Designing a minibinder against a protein of prophage PssSM-01

The target was a protein, or possibly one domain of a protein, from prophage PssSM-01 of the Pseudomonadaceae.

Target sequence: MKEGDESQALNEELLAIAQAFLARHEGDGWIDDQVLFCRAVKHLVSIDVPMHLAQRLVSHAYGVLKSSHDRRRLDISASSETVAVVTDPANGLTWAVPVGLIVKYVINSPANRKLRLVEP

Its binding site spanned helices, strands and loops, combining hydrophobic patches with several positively charged side chains. The binder was a three-helix miniprotein of 79 residues.

Starting binder sequence: SNSLLSIFFIIVFDLNYYLNKGGKISKALRIANALYNYFLKYEKEEEEEELDEEEKELFGDIRGAILAVYDRIEELESQ

The predicted pose of the binder on its target:
Amino acid sequence: MKEGDESQALNEELLAIAQAFLARHEGDGWIDDQVLFCRAVKHLVSIDVPMHLAQRLVSHAYGVLKSSHDRRRLDISASSETVAVVTDPANGLTWAVPVGLIVKYVINSPANRKLRLVEP
Amino acid sequence: SNSLLSIFFIIVFDLNYYLNKGGKISKALRIANALYNYFLKYEKEEEEEELDEEEKELFGDIRGAILAVYDRIEELESQ
């Protein structure tokens, strides 16, 4: 850590900005988590945060938010390095998805790679 | 919308939340390692394509989300 106190204070301020952005927009009923993440990253970049730092800060900020009970959630006790178990409390569905398939589908689908953010 | 892309972010979000609640580092690390190793494998397979800026941002979002889990684990292990 080079200038720990000053660097720590700046990162804490940026984290708080990311948290506030996520909390303000989490209640929008049609925004999925990926779109919200991307918008939060762009918000930090718009105030001169480097892209790579913005991506990591938003991920950290996402991790401190309390999800509502109605959002899809990872069942960590049932999940492993091979299978992610996700529950959707809004409809009671539980399903198991191979971890590699999630990443492969996201990256190898040209439609997914060319998805624009949900904005006009 | 892309439900599998959303599930990826749910996983990363809940790993960070789990760690913040005192969850087992080894469990979070195993899942994060699987995500990262698959990401690196598939990123390498796609690097021969010409990616536009939006696609580069998506790959950066995926990488950054996974790396944040490692950042949190490193922070916890340094306590």

At the outset, binder helix 1 lay against target Phe37, Leu74 and Ile102. Helix 2 ran from the target's Ser79–Glu81 loop to its Val99–Asn108 helix, and helix 3 met target Gln55, Arg56 and Arg113.

All structures and binding outcomes here were predicted in silico, with designs judged by a model's score for the interface. Each round made one or two replacements in the incumbent, the best binder so far.

1. Lys27 to Val and Tyr42 to Leu, both in helix 2, gave a design far inferior by the score. Lys27 had hydrogen-bonded to the backbone of target Ile76 and Ser79, while Tyr42 had rested against target Val103, Lys104 and Ile107. The variant could not be placed reliably. Valine's side chain cannot donate hydrogen bonds, a plausible cause, although the two replacements were not separated.

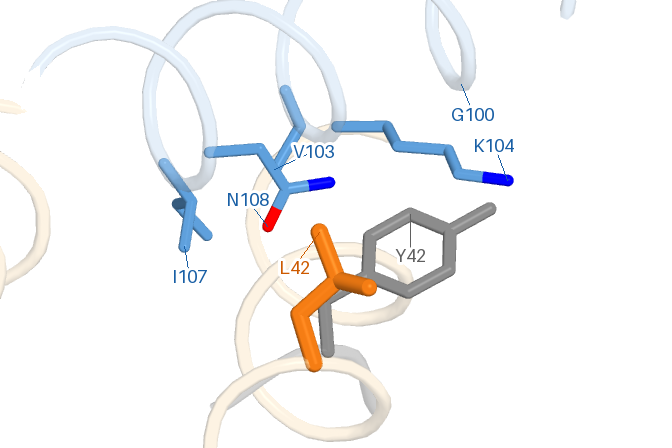
Tyr42 to Leu, with the old side chain gray, the new one orange and target residues, including Val103, Lys104 and Ile107, blue. Throughout, dashed lines are the polar contacts of just the one model drawn; the text counts only contacts that most of the models share.

2. Gly64 to Ile, in helix 3, was inferior by the score. Glycine had grazed target Gln55, Arg56 and Ser59. Isoleucine pressed against Gln55, but that residue's hydrogen bond to the backbone of binder Gly60 disappeared, suggesting that the added bulk disturbed a close approach between helices.

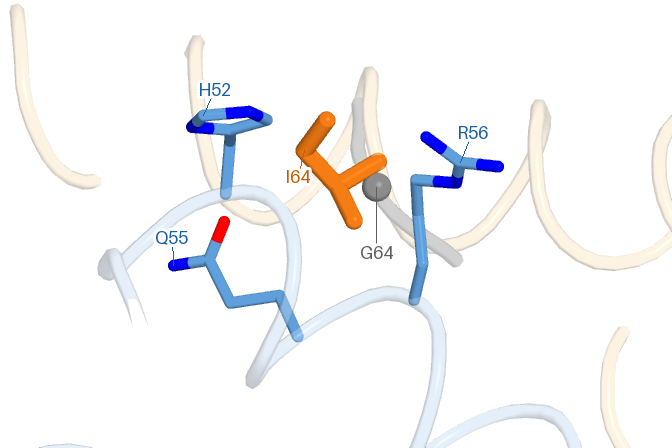
Gly64 to Ile, with target His52, Gln55 and Arg56.

3. Asp71 to Glu, in helix 3, proved far inferior to the incumbent. Aspartate had formed a salt bridge with target Arg56, and the variant had no dependable binding arrangement. Since the charge was preserved, the extra methylene probably put the carboxylate in a less suitable place.

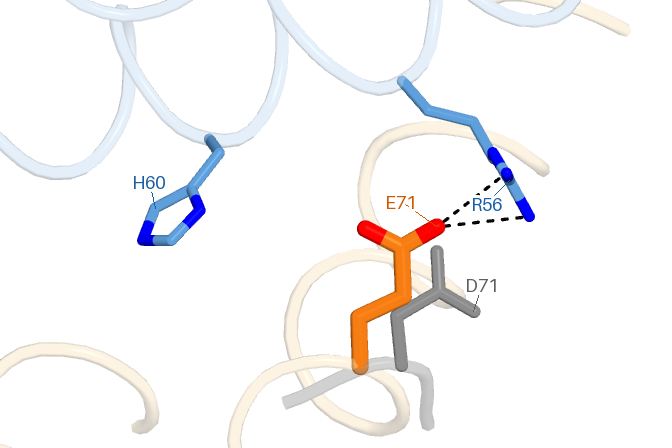
Asp71 to Glu, beside target Arg56 and His60.

4. With Glu55 to Trp, in helix 3, the score was inferior. A salt bridge to target Arg113 gave way to contacts with target Ile107, Asn112, Arg113 and Arg116, including a hydrogen bond to the Asn112 backbone. Binder Glu46 and Phe59 lost contacts, so the large ring may have settled in at their expense.

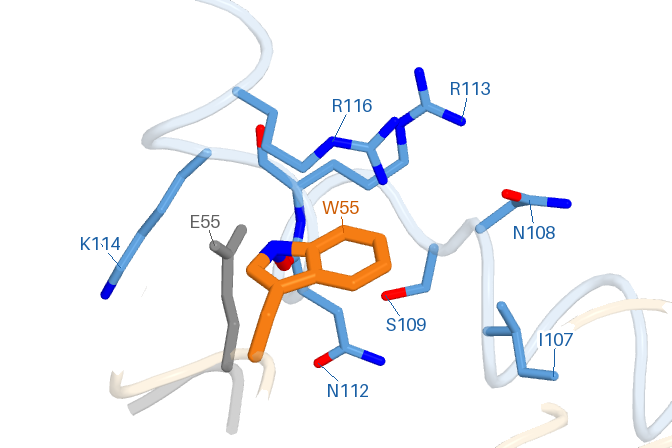
Glu55 to Trp, among target Ile107, Asn112, Arg113 and Arg116.

5. Phe8 to Asn and Ile11 to Met, in helix 1, were together far inferior. Phe8 had covered target Ile102, and Ile11 had fitted against target Leu74 and Ala84. No trustworthy complex emerged. A polar amide and a more flexible chain could each have suited this hydrophobic surface poorly.

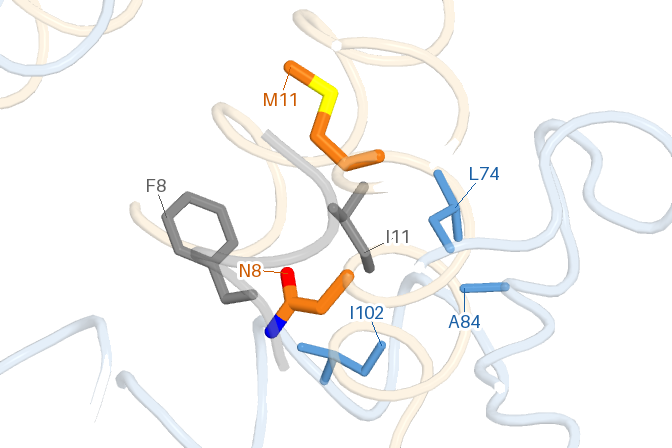
Phe8 to Asn and Ile11 to Met, overlaid on the earlier pose, with target Leu74, Ala84 and Ile102.

6. Asn16 to Leu, in helix 1, was far superior by the score and was carried forward. Asparagine had only brushed target Ser59 and Gly63, whereas leucine settled against Ser59. Binder Asp71 also gained a hydrogen bond to target His60. A moderately sized nonpolar side chain may have fitted this helix face without the cost of burying an unpaired amide.

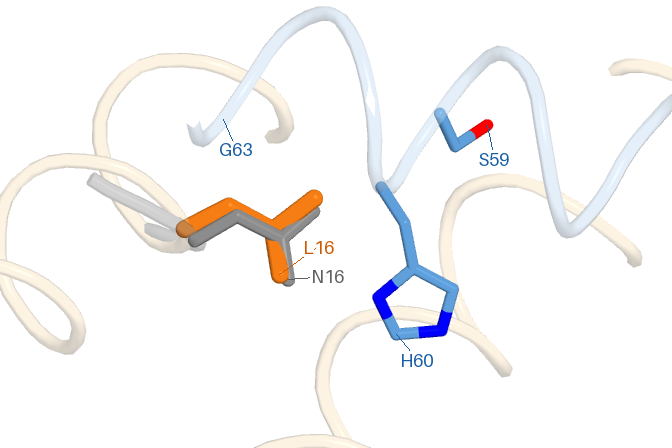
Asn16 to Leu, facing target Ser59, His60 and Gly63.

7. Leu4 to Phe in helix 1, with Tyr38 to Asp in helix 2, was superior, and both entered the incumbent. Leucine had touched target Ile102 and Tyr105, while phenylalanine kept only Tyr105. Aspartate scarcely reached target Val99, Gly100 and Val103, which tyrosine had covered, and binder Ile10 gained contact with target Val86. These contacts did not readily explain the gain, and neither replacement could be credited alone.

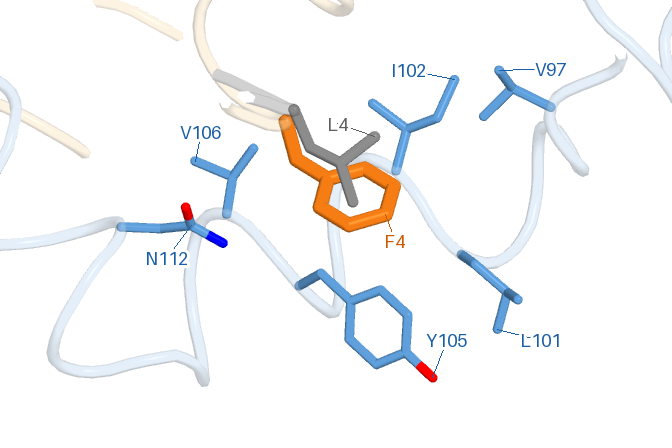
Leu4 to Phe, near target Ile102, Tyr105 and Val106.

8. Phe8 to Ala in helix 1 and Gly64 to Thr in helix 3 produced a far inferior score. Alanine largely gave up the ring's hold on target Ile102 and Val103. Threonine reached target Phe37 and hydrogen-bonded to target Gln55, but the whole binder shifted. Lost bulk at one position, added bulk at the other, or both could have been responsible.

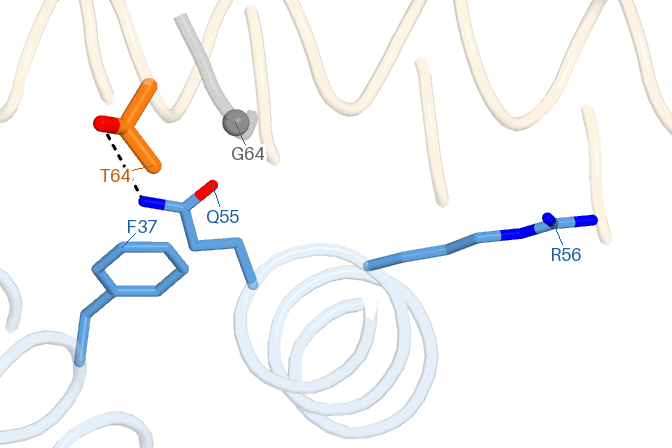
Gly64 to Thr, with target Phe37, Gln55 and Arg56.

9. Asp61 to Trp, in helix 3, was far inferior. Aspartate had a hydrogen bond to target Gln55 and a salt bridge to target Arg116. Tryptophan made neither, lying instead against target Asp33, Gln34, Phe37 and Tyr62. Binder Phe9 and Phe13 lost touch with target Phe37, as though the new ring had crowded them out.

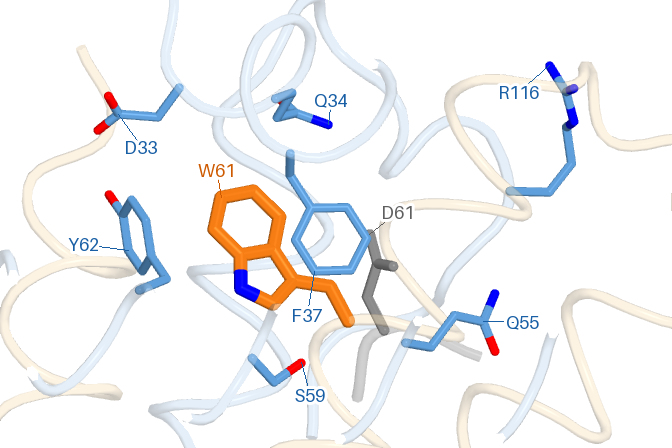
Asp61 to Trp, among target Phe37, Gln55, Tyr62 and Arg116.

10. Ile31 to Asn, in helix 2, left the design far inferior by the score. Isoleucine had leaned on target Ser80, and the variant's placement was uncertain. Although serine is polar, this loop apparently favored a nonpolar neighbor of the appropriate shape.

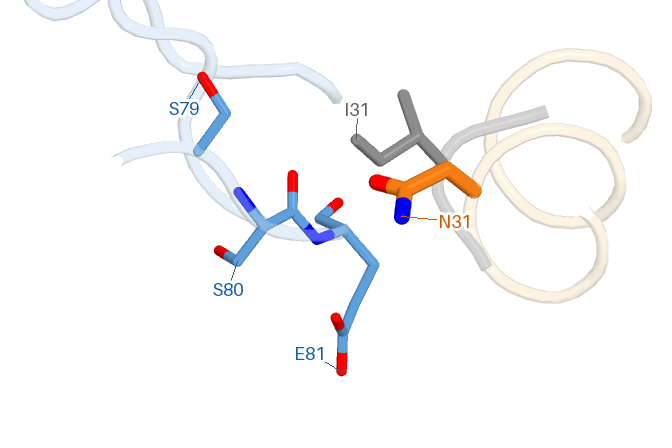
Ile31 to Asn, overlaid on the earlier pose, with target Ser79, Ser80 and Glu81.

11. Ala34 to Leu, in helix 2, came out far inferior. Both side chains touched target Glu81, and binder Ile10 lost contact with target Val86. So small a change hardly explained the drop, though leucine may have been too large for the space.

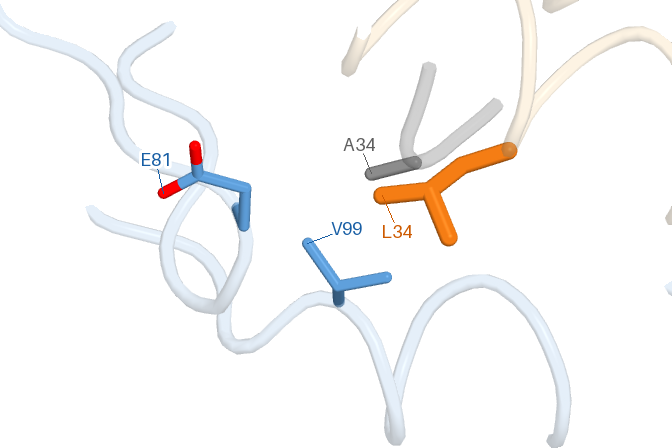
Ala34 to Leu, with target Glu81 and Val99.

12. Ile31 to Val in helix 2, paired with Glu57 to His in helix 3, was far inferior. The shorter valine hardly reached target Ser80. Glu57 had made a backbone hydrogen bond to target Gln55 and a salt bridge to target Arg116, whereas histidine found no lasting partner. Binder Arg30 also lost its salt bridge to target Glu81. Either reduced reach or lost charge might have mattered.

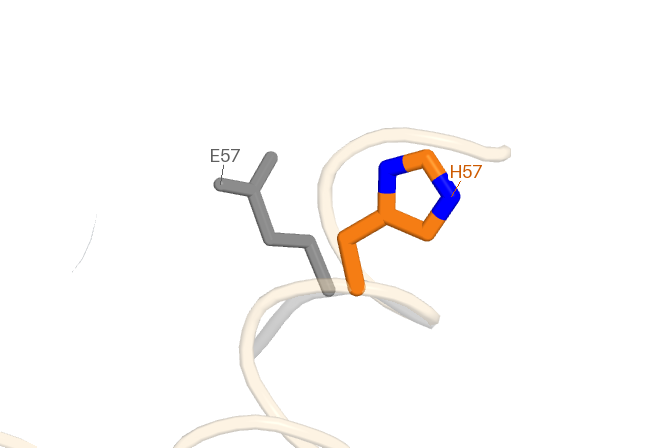
Glu57 to His, with the old binder overlaid on the new pose and no target residue near enough to draw.

13. Glu55 to Asp, in helix 3, was about level by the score and was not kept. The shorter acid lost the salt bridge to target Arg113 and made no consistent contact, implying that this bridge contributed little.

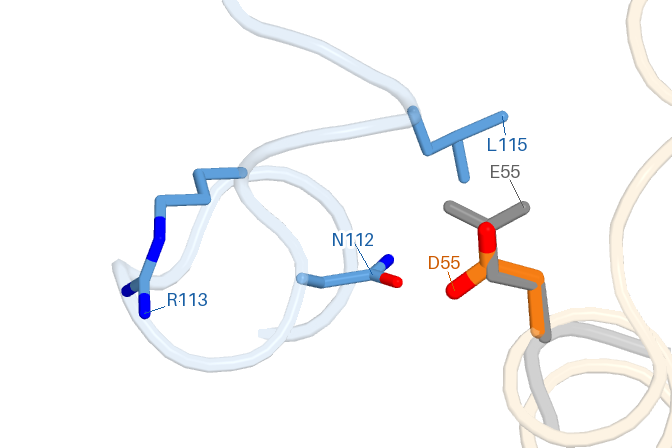
Glu55 to Asp, near target Asn112, Arg113 and Leu115.

14. Ile62 to Leu, in helix 3, scored comparably, so the incumbent stayed. Both isomers sat against target Val106 and Ile107, a hydrophobic patch that seemed indifferent to where the side chain branched.

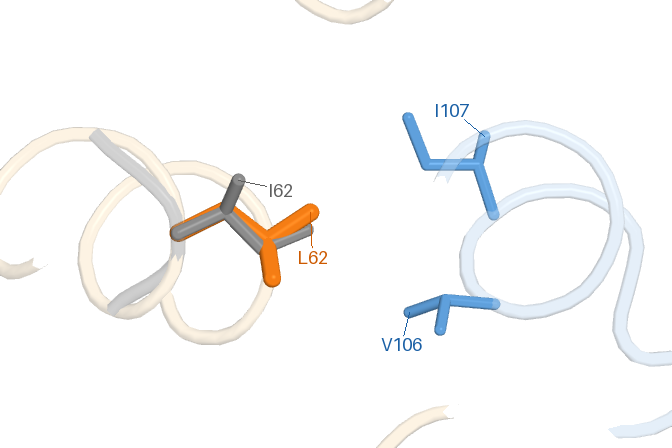
Ile62 to Leu, beside target Val106 and Ile107.

15. Phe4 to Leu and Leu16 to Phe, in helix 1, yielded a far inferior design. Position 4 lost its contact with target Tyr105. Leu16 only skimmed target Ser59, His60 and Gly63 in the incumbent, while phenylalanine pressed on them, and binder Phe13 lost touch with target Ser59. Crowding was plausible, but could not be separated from the reversion at position 4.

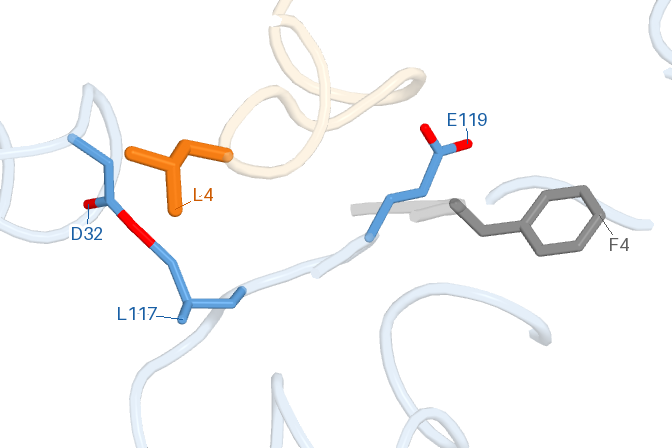
Phe4 to Leu, with the old binder overlaid on the new pose, near target Asp32, Leu117 and Glu119.

16. Phe4 to Ser and Ile11 to Ser, in helix 1, were far inferior by the score. The original residues had met target Tyr105, Leu74 and Ala84, and the variant could not be positioned with confidence. Small polar side chains presumably left these surfaces uncovered, though the share of each was unknown.

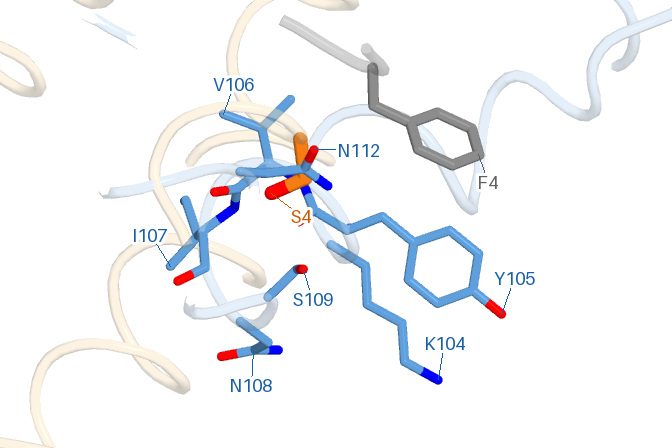
Phe4 to Ser, overlaid on the earlier pose, near target Tyr105 and Val106.

17. Leu16 to Tyr, in helix 1, proved far inferior. Where leucine had made glancing contact, tyrosine lay against target His60 and Gly63 and hydrogen-bonded to His60. However, binder Asp71 and Asn20 lost their hydrogen bonds to those same residues. As in round 15, an aromatic ring appeared too bulky here.

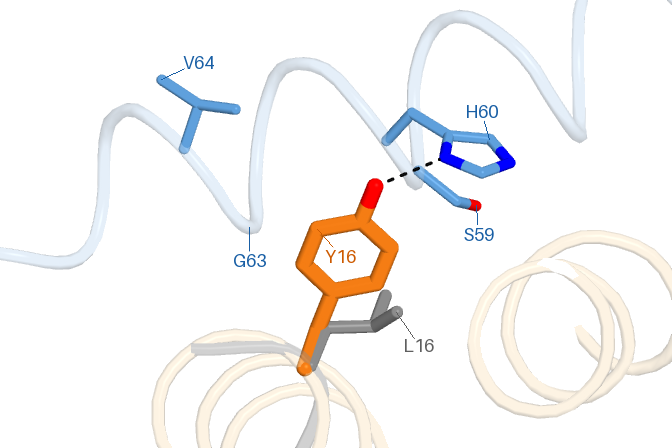
Leu16 to Tyr, facing target Ser59, His60, Gly63 and Val64.

18. Ile10 to Glu in helix 1 and Tyr42 to Val in helix 2 were roughly on a par with the incumbent and were not adopted. Isoleucine had touched target Asp70, Arg72, Arg73 and Val86. Glutamate formed a salt bridge with Arg72 but sat near target Asp33, so attraction and repulsion may have offset each other. Valine preserved tyrosine's contacts with target Lys104 and Ile107 and added Val103.

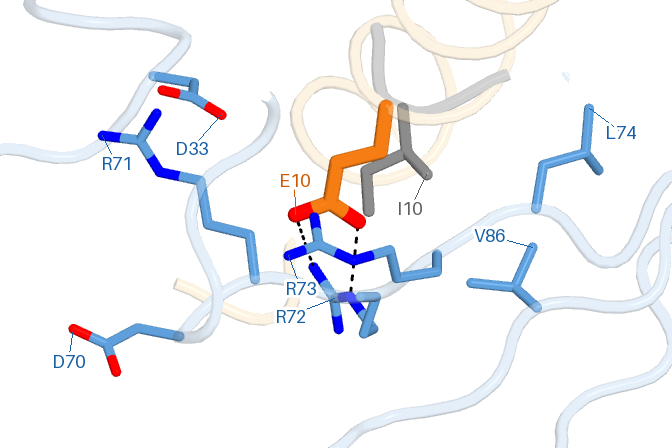
Ile10 to Glu, among target Asp33, Arg72, Arg73 and Val86.

19. Leu58 to Tyr, in helix 3, left the score essentially unchanged and the incumbent in place. Tyrosine retained leucine's contacts with target Val106 and Arg113, reached target Asn112 and hydrogen-bonded to the Val106 backbone. The new bond may merely have repaid the cost of removing water from its partners.

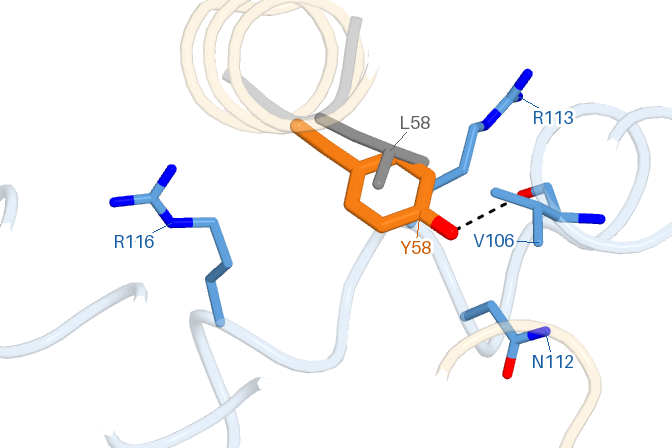
Leu58 to Tyr, with target Val106, Asn112, Arg113 and Arg116.

The best design overall came from round 7 and carried Leu4 to Phe, Asn16 to Leu and Tyr38 to Asp. It was far superior to the start by the score, and its interface was predicted with confidence.

Final binder sequence: SNSFLSIFFIIVFDLLYYLNKGGKISKALRIANALYNDFLKYEKEEEEEELDEEEKELFGDIRGAILAVYDRIEELESQ

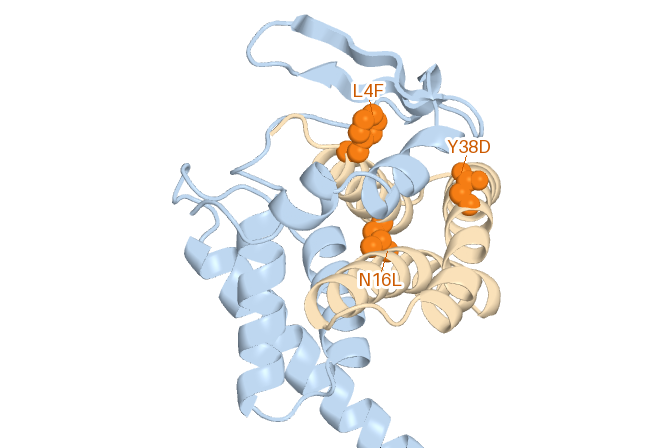
The final complex, with the target pale blue, the binder pale orange and side chains that differ from the start as orange spheres.

The predictions favored a largely hydrophobic face on binder helix 1, with Phe4, Phe8 and Ile11 covering target Tyr105, Ile102 and Leu74, although these positions were changed only in pairs. The clearest gain came from leucine at position 16, opposite target Ser59, where asparagine and aromatic rings fared much less well. On helix 2, the predictions preferred isoleucine at 31 and a small alanine at 34 against the target's Ser80–Glu81 loop, and possibly a hydrogen-bond donor at 27. On helix 3, they favored glycine at 64 and short acids at 61 and 71, paired with target Arg116 and Arg56.

Binder positions 55, 58 and 62 tolerated aspartate, tyrosine and leucine respectively, and positions 10 and 42 accepted glutamate and valine together. For predicted binding, the changes to avoid were small or polar substitutes at 4, 8, 11 and 31, a longer acid at 71, and added bulk at 16, 34, 55, 61 or 64, where larger side chains repeatedly came with lost contacts elsewhere.